Scientist: Which surface of the bacterial peptide methionine sulfoxide reductase MsrB does this nanobody cover?

The target is: MATSSGGSSEGAAPQCPLPLSDEELKKRLTAEQYQVTREGGTERPFANAYWNNKQPGLYVDVITGEPLFVSTDKFDSRTGWPSFTKPIKPEMVEERTDTGHGMVRTEVRAKGSGSHLGHVFDDGPAPTGQRYCINSAALRFIPWEDLEQAGYGQYRSLFTDTPSAH

The starting nanobody is: QVQLQESGGGLVQPGGSLRLSCAASGFTLDGYTMSWVRQAPGEGREWVSRISRLLGFTYYADSVKGRFTIARDNVKNTLYLLMDSLKSDDTAVYYCARHDLNMRTPKPRTYWGQGTQVTVSS

Predicted starting complex, target first:
């Protein structure tokens, strides 16, 4: 049972807009973060924070901190943007038809924040066959070592193997 | 100055209930991800529950799911942990924590309260 003023009391994700104005977001975000998350911009390929990040860790919504992707689902797509086979939970993202730039693509947005994340394609590797092509500026990476101090200690088990049989 | 003050702990029988409070001062509670973490005697700290900044999504450790509820009251600037169906394994000092992971913060930092003792015994 939720007692918060801004949160959900149920298991369902909130559907309300962010409790921050565009002016407040511009103050808190870099220009690139704002352009990507709020205006649907796309970063330069091969020149963004996480395209070649191979560290184990968690990718959260840069605005709200909601977990979105995990490094174990990340793969090298050779596109110059970070790519994932799936989100951590499908209900944390929303997929919408995007006809911008004369193309039909599937936009991926963060369901909680409403932020533009990127696009999903059906040309990804097994087992999902999907490639979530995501702008780094929509994400904040938390290395495995920092998960507990960042408040994400529950996700450390995603990186811990069972004891070796050897 | 950031301050977190827990209260509401005590002695309770198995199956009982408690409500822990964490009064926050020096910051607006809903701007930060907040957690409850507990430490049993001779053990490390164990994360219990988290409520995300702004939208308030809630998360729970498997050991407490269905029994504990995290909530925040932005008017009183207070975080709560409602504990039902308490077990002896829930005996611990419970800490409120604020996690500094802002949109621009380069490294995470945690601010801790002083803790409140919860003892579950027959």
């Amino acid at each position: 049972m939720a007692t918060s003023s801004g949160g959900s009391s149920e298991g369902a994700a909130p559907q309300c807009p962010l409790p921050l104005s565009d002016e407040e977001l511009k103050k808190r975000l870099t220009a690139e973060q704002y352009q990507v998350t709020r205006e649907g911009g796309t970063e330069r390929p091969f020149a963004n924070a996480y395209w070649n990040n191979k560290q184990p860790g968690l990718y959260v919504d840069v605005i709200t901190g909601e977990p979105l992707f995990v490094s174990t689902d990340k793969f090298d797509s050779r596109t110059g943007w970070p790519s994932f086979t799936k989100p951590i939970k499908p209900e944390m993202v929303e997929e919408r038809t995007d006809t911008g730039h004369g193309m039909v693509r599937t936009e991926v947005r963060a369901k909680g924040s409403g932020s533009h994340l990127g696009h999903v394609f059906d040309d990804g590797p097994a087992p999902t066959g999907q490639r979530y092509c995501i702008n780094s500026a929509a994400l904040r990476f938390i290395p495995w070592e920092d998960l507990e101090q960042a408040g994400y200690g529950q996700y450390r088990s995603l990186f811990t193997d069972t004891p070796s049989a050897h | 100055q950031v301050q977190l003050q827990e209260s509401g702990g005590g002695l309770v029988q198995p199956g009982g209930s408690l409500r822990l409070s964490c009064a926050a001062s020096g910051f607006t509670l809903d701007g930060y991800t907040m957690s409850w973490v507990r430490q049993a005697p001779g053990e490390g700290r164990e994360w219990v529950s988290r409520i995300s900044r702004l939208l308030g999504f809630t998360y729970y450790a498997d050991s407490v799911k269905g029994r504990f509820t995290i909530a925040r009251d932005n008017v009183k600037n207070t975080l709560y942990l409602l504990m039902d169906s308490l077990k002896s394994d829930d005996t611990a000092v419970y800490y409120c924590a604020r996690h500094d992971l802002n949109m621009r913060t380069p490294k995470p930092r945690t601010y801790w309260g002083q803790g409140t003792q919860v003892t579950v015994s027959s």

Colleague: It covers target loops around Pro19, Leu29 and Val62 to Glu66, a strand bearing Arg140 and Ile142, and a mostly helical stretch from Asp146 to Tyr155. Nanobody numbering here is sequential, not an antibody scheme. The structures, and every verdict on whether binding rises, falls or holds, are computed rather than measured.

Scientist: What does Arg53Leu/His99Lys/Pro108Ser do, across the binder's CDR2 and CDR3?

Colleague: The modelled interface deteriorates sharply. Originally, Arg53 hydrogen-bonds to the target backbone at Val62 and Ile63, His99 does so at Gln149 and Gly151, and Pro108 rests against target Asp146 and Ala150. The mutant cannot be placed reliably, and no single mutation can be blamed.

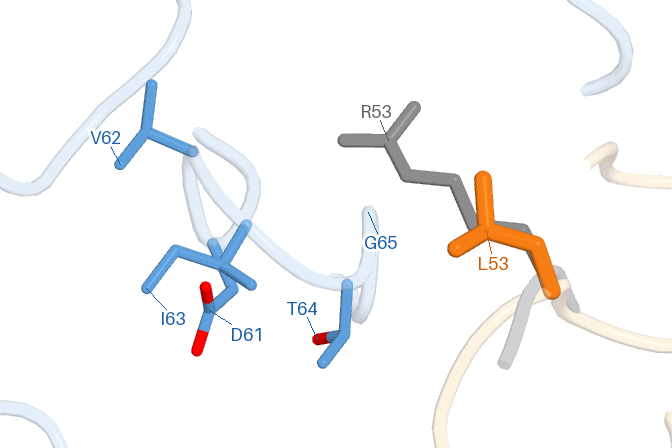
Arg53Leu overlaid on the earlier pose near target Val62, Ile63 and Thr64, with the old side chain gray, the new orange and target residues blue. Here and below, any dashes link polar atoms that lie close in one sampled model; only those that persist from model to model count as bonds in the text.

Scientist: And Thr105Ser, in CDR3?

Colleague: It underperforms the start in silico. Thr105 bonds to target Arg140 through its backbone, which serine could also do. Threonine's branching may steady the loop, but the mutant's pose is too uncertain to tell.

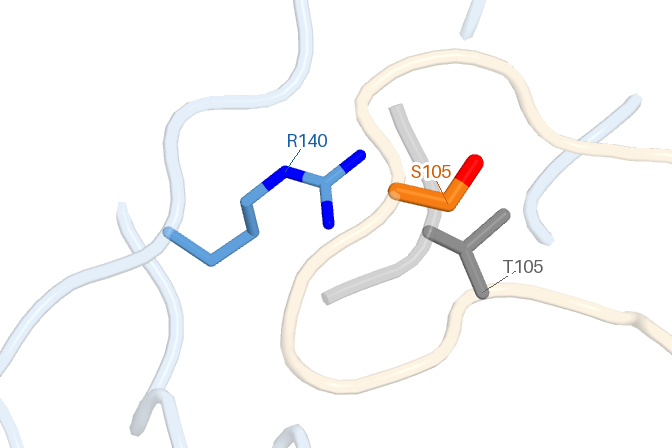
Thr105Ser beside target Arg140.

Scientist: How about Arg53Tyr/Leu54Tyr/Leu101Tyr?

Colleague: That mutant underperforms badly in silico. Besides Arg53's hydrogen bonds, it puts two nonpolar contacts at risk: Leu54 against target Pro19, Leu20 and Ile63, and Leu101 against target Arg140, Ile142 and Tyr152. Three rings may be too bulky, though no dependable pose confirms this.

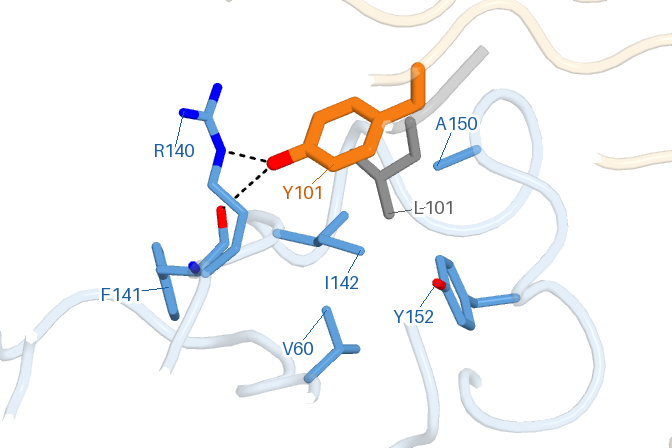
Leu101Tyr near target Arg140, Ile142 and Tyr152.

Scientist: What happens with Thr105Gly?

Colleague: The modelled interface deteriorates greatly, leaving no trustworthy pose. Glycine frees the backbone, so it plausibly loosens the segment that bonds to target Arg140.

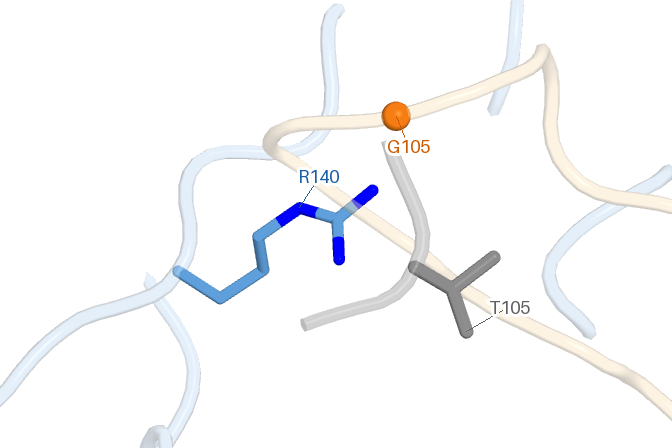
Thr105Gly overlaid on the earlier pose beside target Arg140.

Scientist: And Tyr59Trp, in CDR2?

Colleague: In silico, it underperforms. Tyr59 hydrogen-bonds to target Glu66 and lies against target Gln154. Tryptophan is larger and lacks the hydroxyl, so it may forfeit that bond, although its placement is unresolved.

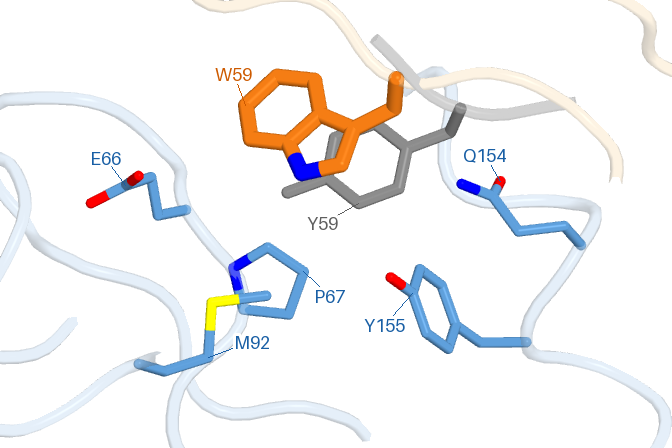
Tyr59Trp near target Glu66 and Gln154.

Scientist: What about Leu101Thr, in CDR3?

Colleague: The modelled interface deteriorates, so the start remains the running best. No reliable pose emerges, but the shorter, more polar threonine probably covers target Ile142 and Tyr152 less well than leucine.

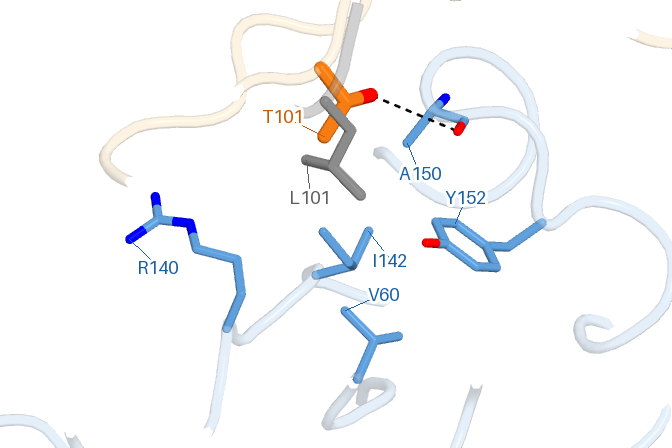
Leu101Thr near target Arg140, Ile142 and Tyr152.

Scientist: And Asn102Pro, next door?

Colleague: This mutant outperforms the start in silico and becomes the running best. Proline keeps the backbone hydrogen bond to target Arg140, while binder Pro108 gains contact with target Gln149. The ring may hold CDR3 in a shape suited to that bond.

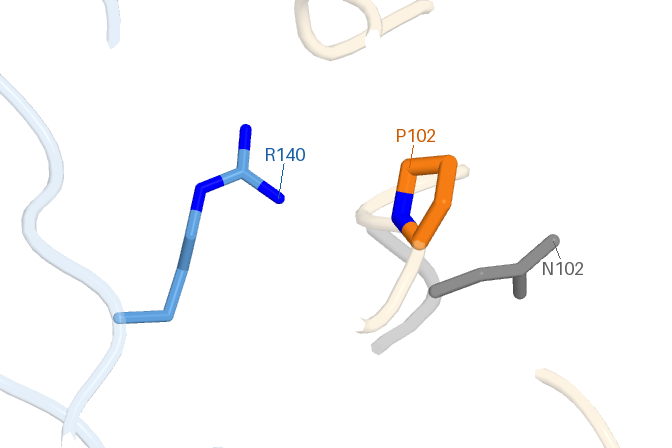
Asn102Pro beside target Arg140.

Scientist: On that background, what does Asp30Ile/Thr105Ser/Thr110Val do?

Colleague: The modelled interface improves, and all three are carried forward. In CDR1, Ile30 meets target Pro19, where aspartate had no steady contact. Ser105 makes a backbone bond to target Arg140, which Thr105 no longer held steadily. In CDR3, Val110 trades a hydrogen bond to target Gln149's backbone for packing against that residue. Added nonpolar contact may explain the gain, but the credit cannot be divided, and Thr105Ser alone hurt the starting design.

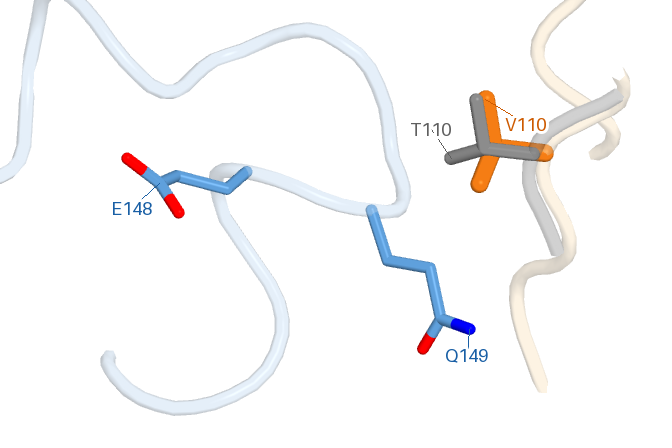
Thr110Val beside target Glu148 and Gln149.

Scientist: What does Arg53Tyr do alone?

Colleague: It underperforms the running best by a wide margin in silico, with no credible pose. Arginine can donate hydrogen bonds to the backbone carbonyls of both target Val62 and Ile63, an arrangement tyrosine probably cannot reproduce.

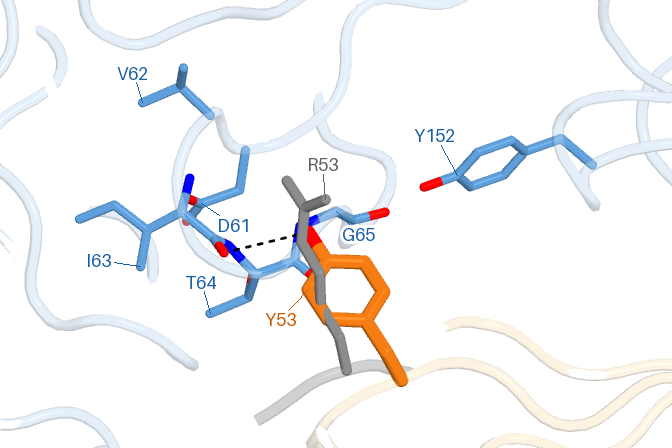
Arg53Tyr near target Val62, Ile63 and Thr64.

Scientist: And Gly31Ile, in CDR1?

Colleague: The modelled interface improves, giving a new running best. Glycine had no steady contact, and isoleucine only grazes target Leu20 and Arg28. Meanwhile, binder Phe57 loses contact with target Gly112, and binder Arg104 loses its bond to target Lys27's backbone. These contacts do not explain the gain.

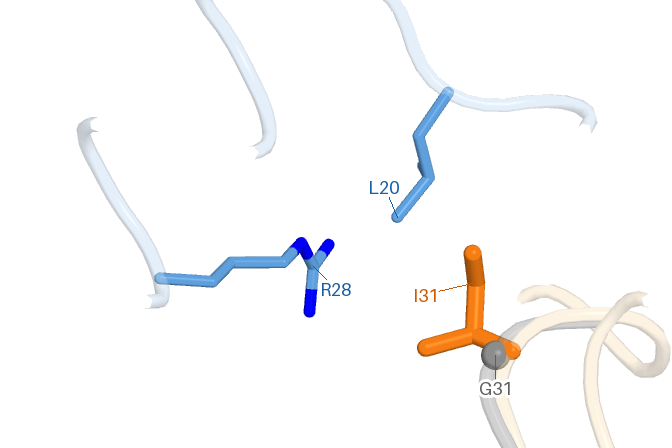
Gly31Ile near target Leu20 and Arg28.

Scientist: How does Leu101Tyr fare alone?

Colleague: The modelled interface deteriorates severely. Tyrosine still touches target Arg140 but gives up leucine's contacts with Ile142 and Tyr152, and binder Arg104 comes away from target Arg28. The ring seems to fit this patch poorly.

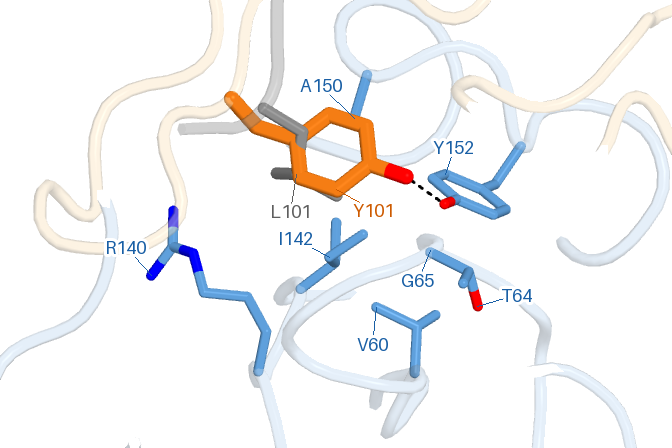
Leu101Tyr among target Val60, Arg140, Ile142 and Tyr152.

Scientist: What about Tyr59Phe?

Colleague: It underperforms in silico. Phenylalanine lies against target Gln154 but cannot hydrogen-bond to target Glu66, and binder Ser52 loses its Glu66 bond too. Binder Arg50 and Arg104 lose packing against target Tyr152 and Arg28 respectively, though binder Ile31 gains some with Arg28. Together with the tryptophan result, this suggests the hydroxyl anchors a small polar network.

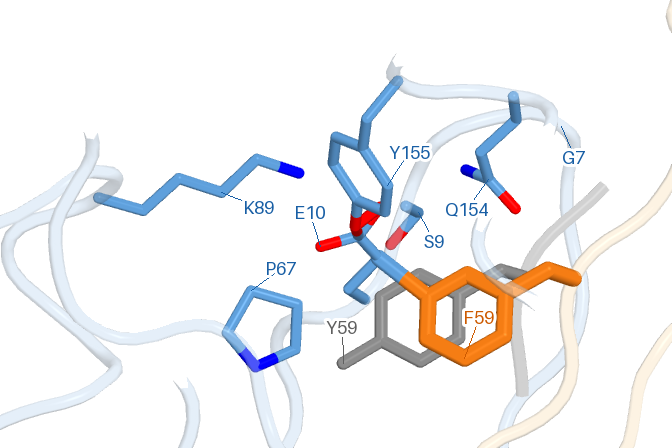
Tyr59Phe near target Pro67, Gln154 and Tyr155.

Scientist: And Ser105Gln?

Colleague: The modelled interface holds about level, so serine stays. Ser105 by now only brushes target Arg140. Glutamine makes a backbone bond there, while binder Arg104 loses packing against target Arg28. The two changes may offset each other.

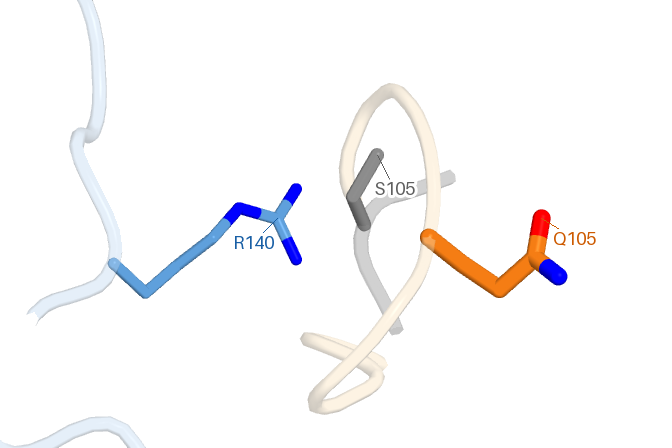
Ser105Gln beside target Arg140.

Scientist: What does His99Asp do?

Colleague: In silico it underperforms heavily, and its pose is uncertain. Histidine fits against target Ala150 and Gly151 while bonding to the backbone of Gln149 and Gly151. A carboxylate cannot donate hydrogen bonds and would probably be repelled by carbonyl oxygens there.

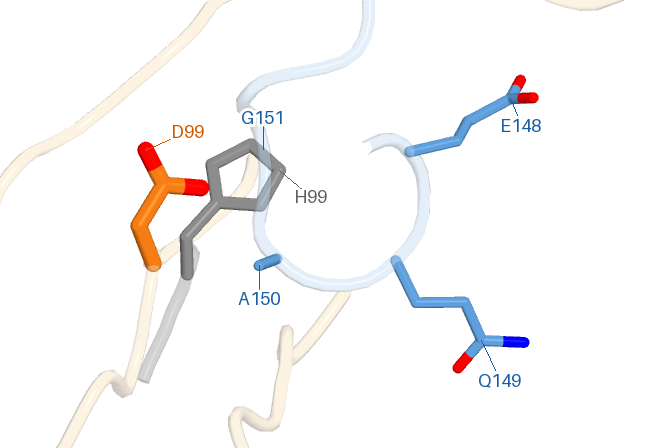
His99Asp near target Gln149, Ala150 and Gly151.

Scientist: And His99Ser?

Colleague: The modelled interface again deteriorates steeply. Serine bonds to the backbone of target Ala150 but loses histidine's bonds and packing. New contacts from binder Ile31, Arg50 and Arg104 to target Arg28, Tyr155 and Lys27, respectively, do not compensate. Since a neutral replacement also suffers, histidine's reach and shape probably matter.

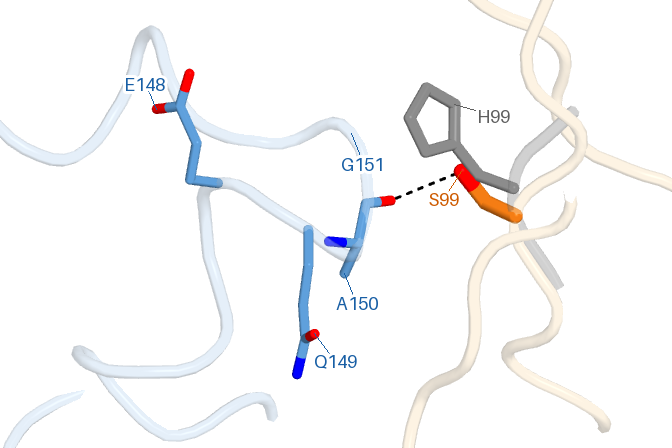
His99Ser near target Gln149, Ala150 and Gly151.

Scientist: How about Leu101Gln?

Colleague: It greatly underperforms in silico. Glutamine hydrogen-bonds to target Tyr152 in place of leucine's packing. Target Arg140 gains a backbone bond from binder Met103 but loses one from Pro106, and binder Ile31 and Arg104 pick up target Arg28 and Lys27. The extra polar contacts apparently cannot replace a good nonpolar fit.

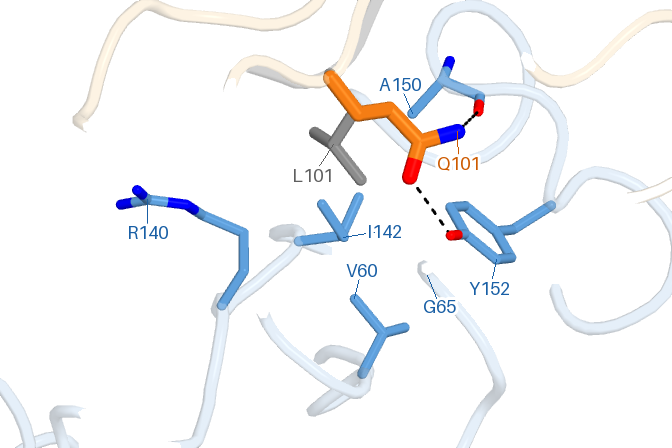
Leu101Gln near target Arg140, Ile142 and Tyr152.

Scientist: Which design comes out best overall?

Colleague: The one carrying Asp30Ile/Gly31Ile/Asn102Pro/Thr105Ser/Thr110Val. It far outperforms the start in silico, and its interface is predicted with confidence.

Its sequence is: QVQLQESGGGLVQPGGSLRLSCAASGFTLIIYTMSWVRQAPGEGREWVSRISRLLGFTYYADSVKGRFTIARDNVKNTLYLLMDSLKSDDTAVYYCARHDLPMRSPKPRVYWGQGTQVTVSS

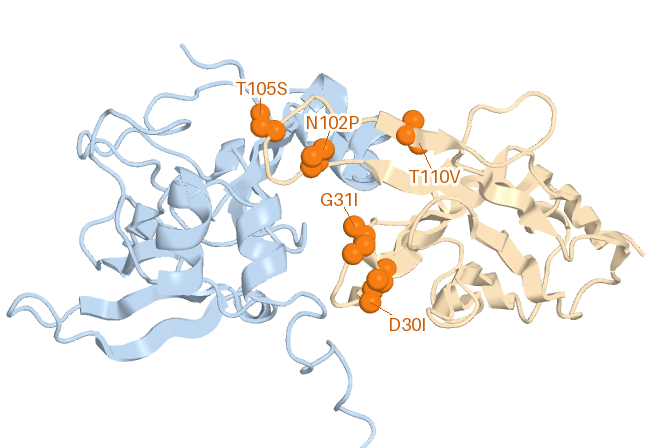
The whole final complex, with the target pale blue, the binder pale orange and side chains that differ from the start as orange spheres.

Scientist: So what does this target want from a binder?

Colleague: The predictions favor side chains that reach its exposed backbone, namely binder Arg53 and His99. They also favor leucine at 101 against target Ile142 and Tyr152, and tyrosine at 59, with its hydroxyl on target Glu66. Target Arg140 is held by CDR3 backbone, where proline at 102 helps. Isoleucine is favored at 31, and nonpolar residues at 30 and 110 are supported only as part of a combination.

They argue against tyrosine at 53, short polar residues at 99, polar residues or a bulky tyrosine at 101, removing the hydroxyl at 59, and glycine at 105.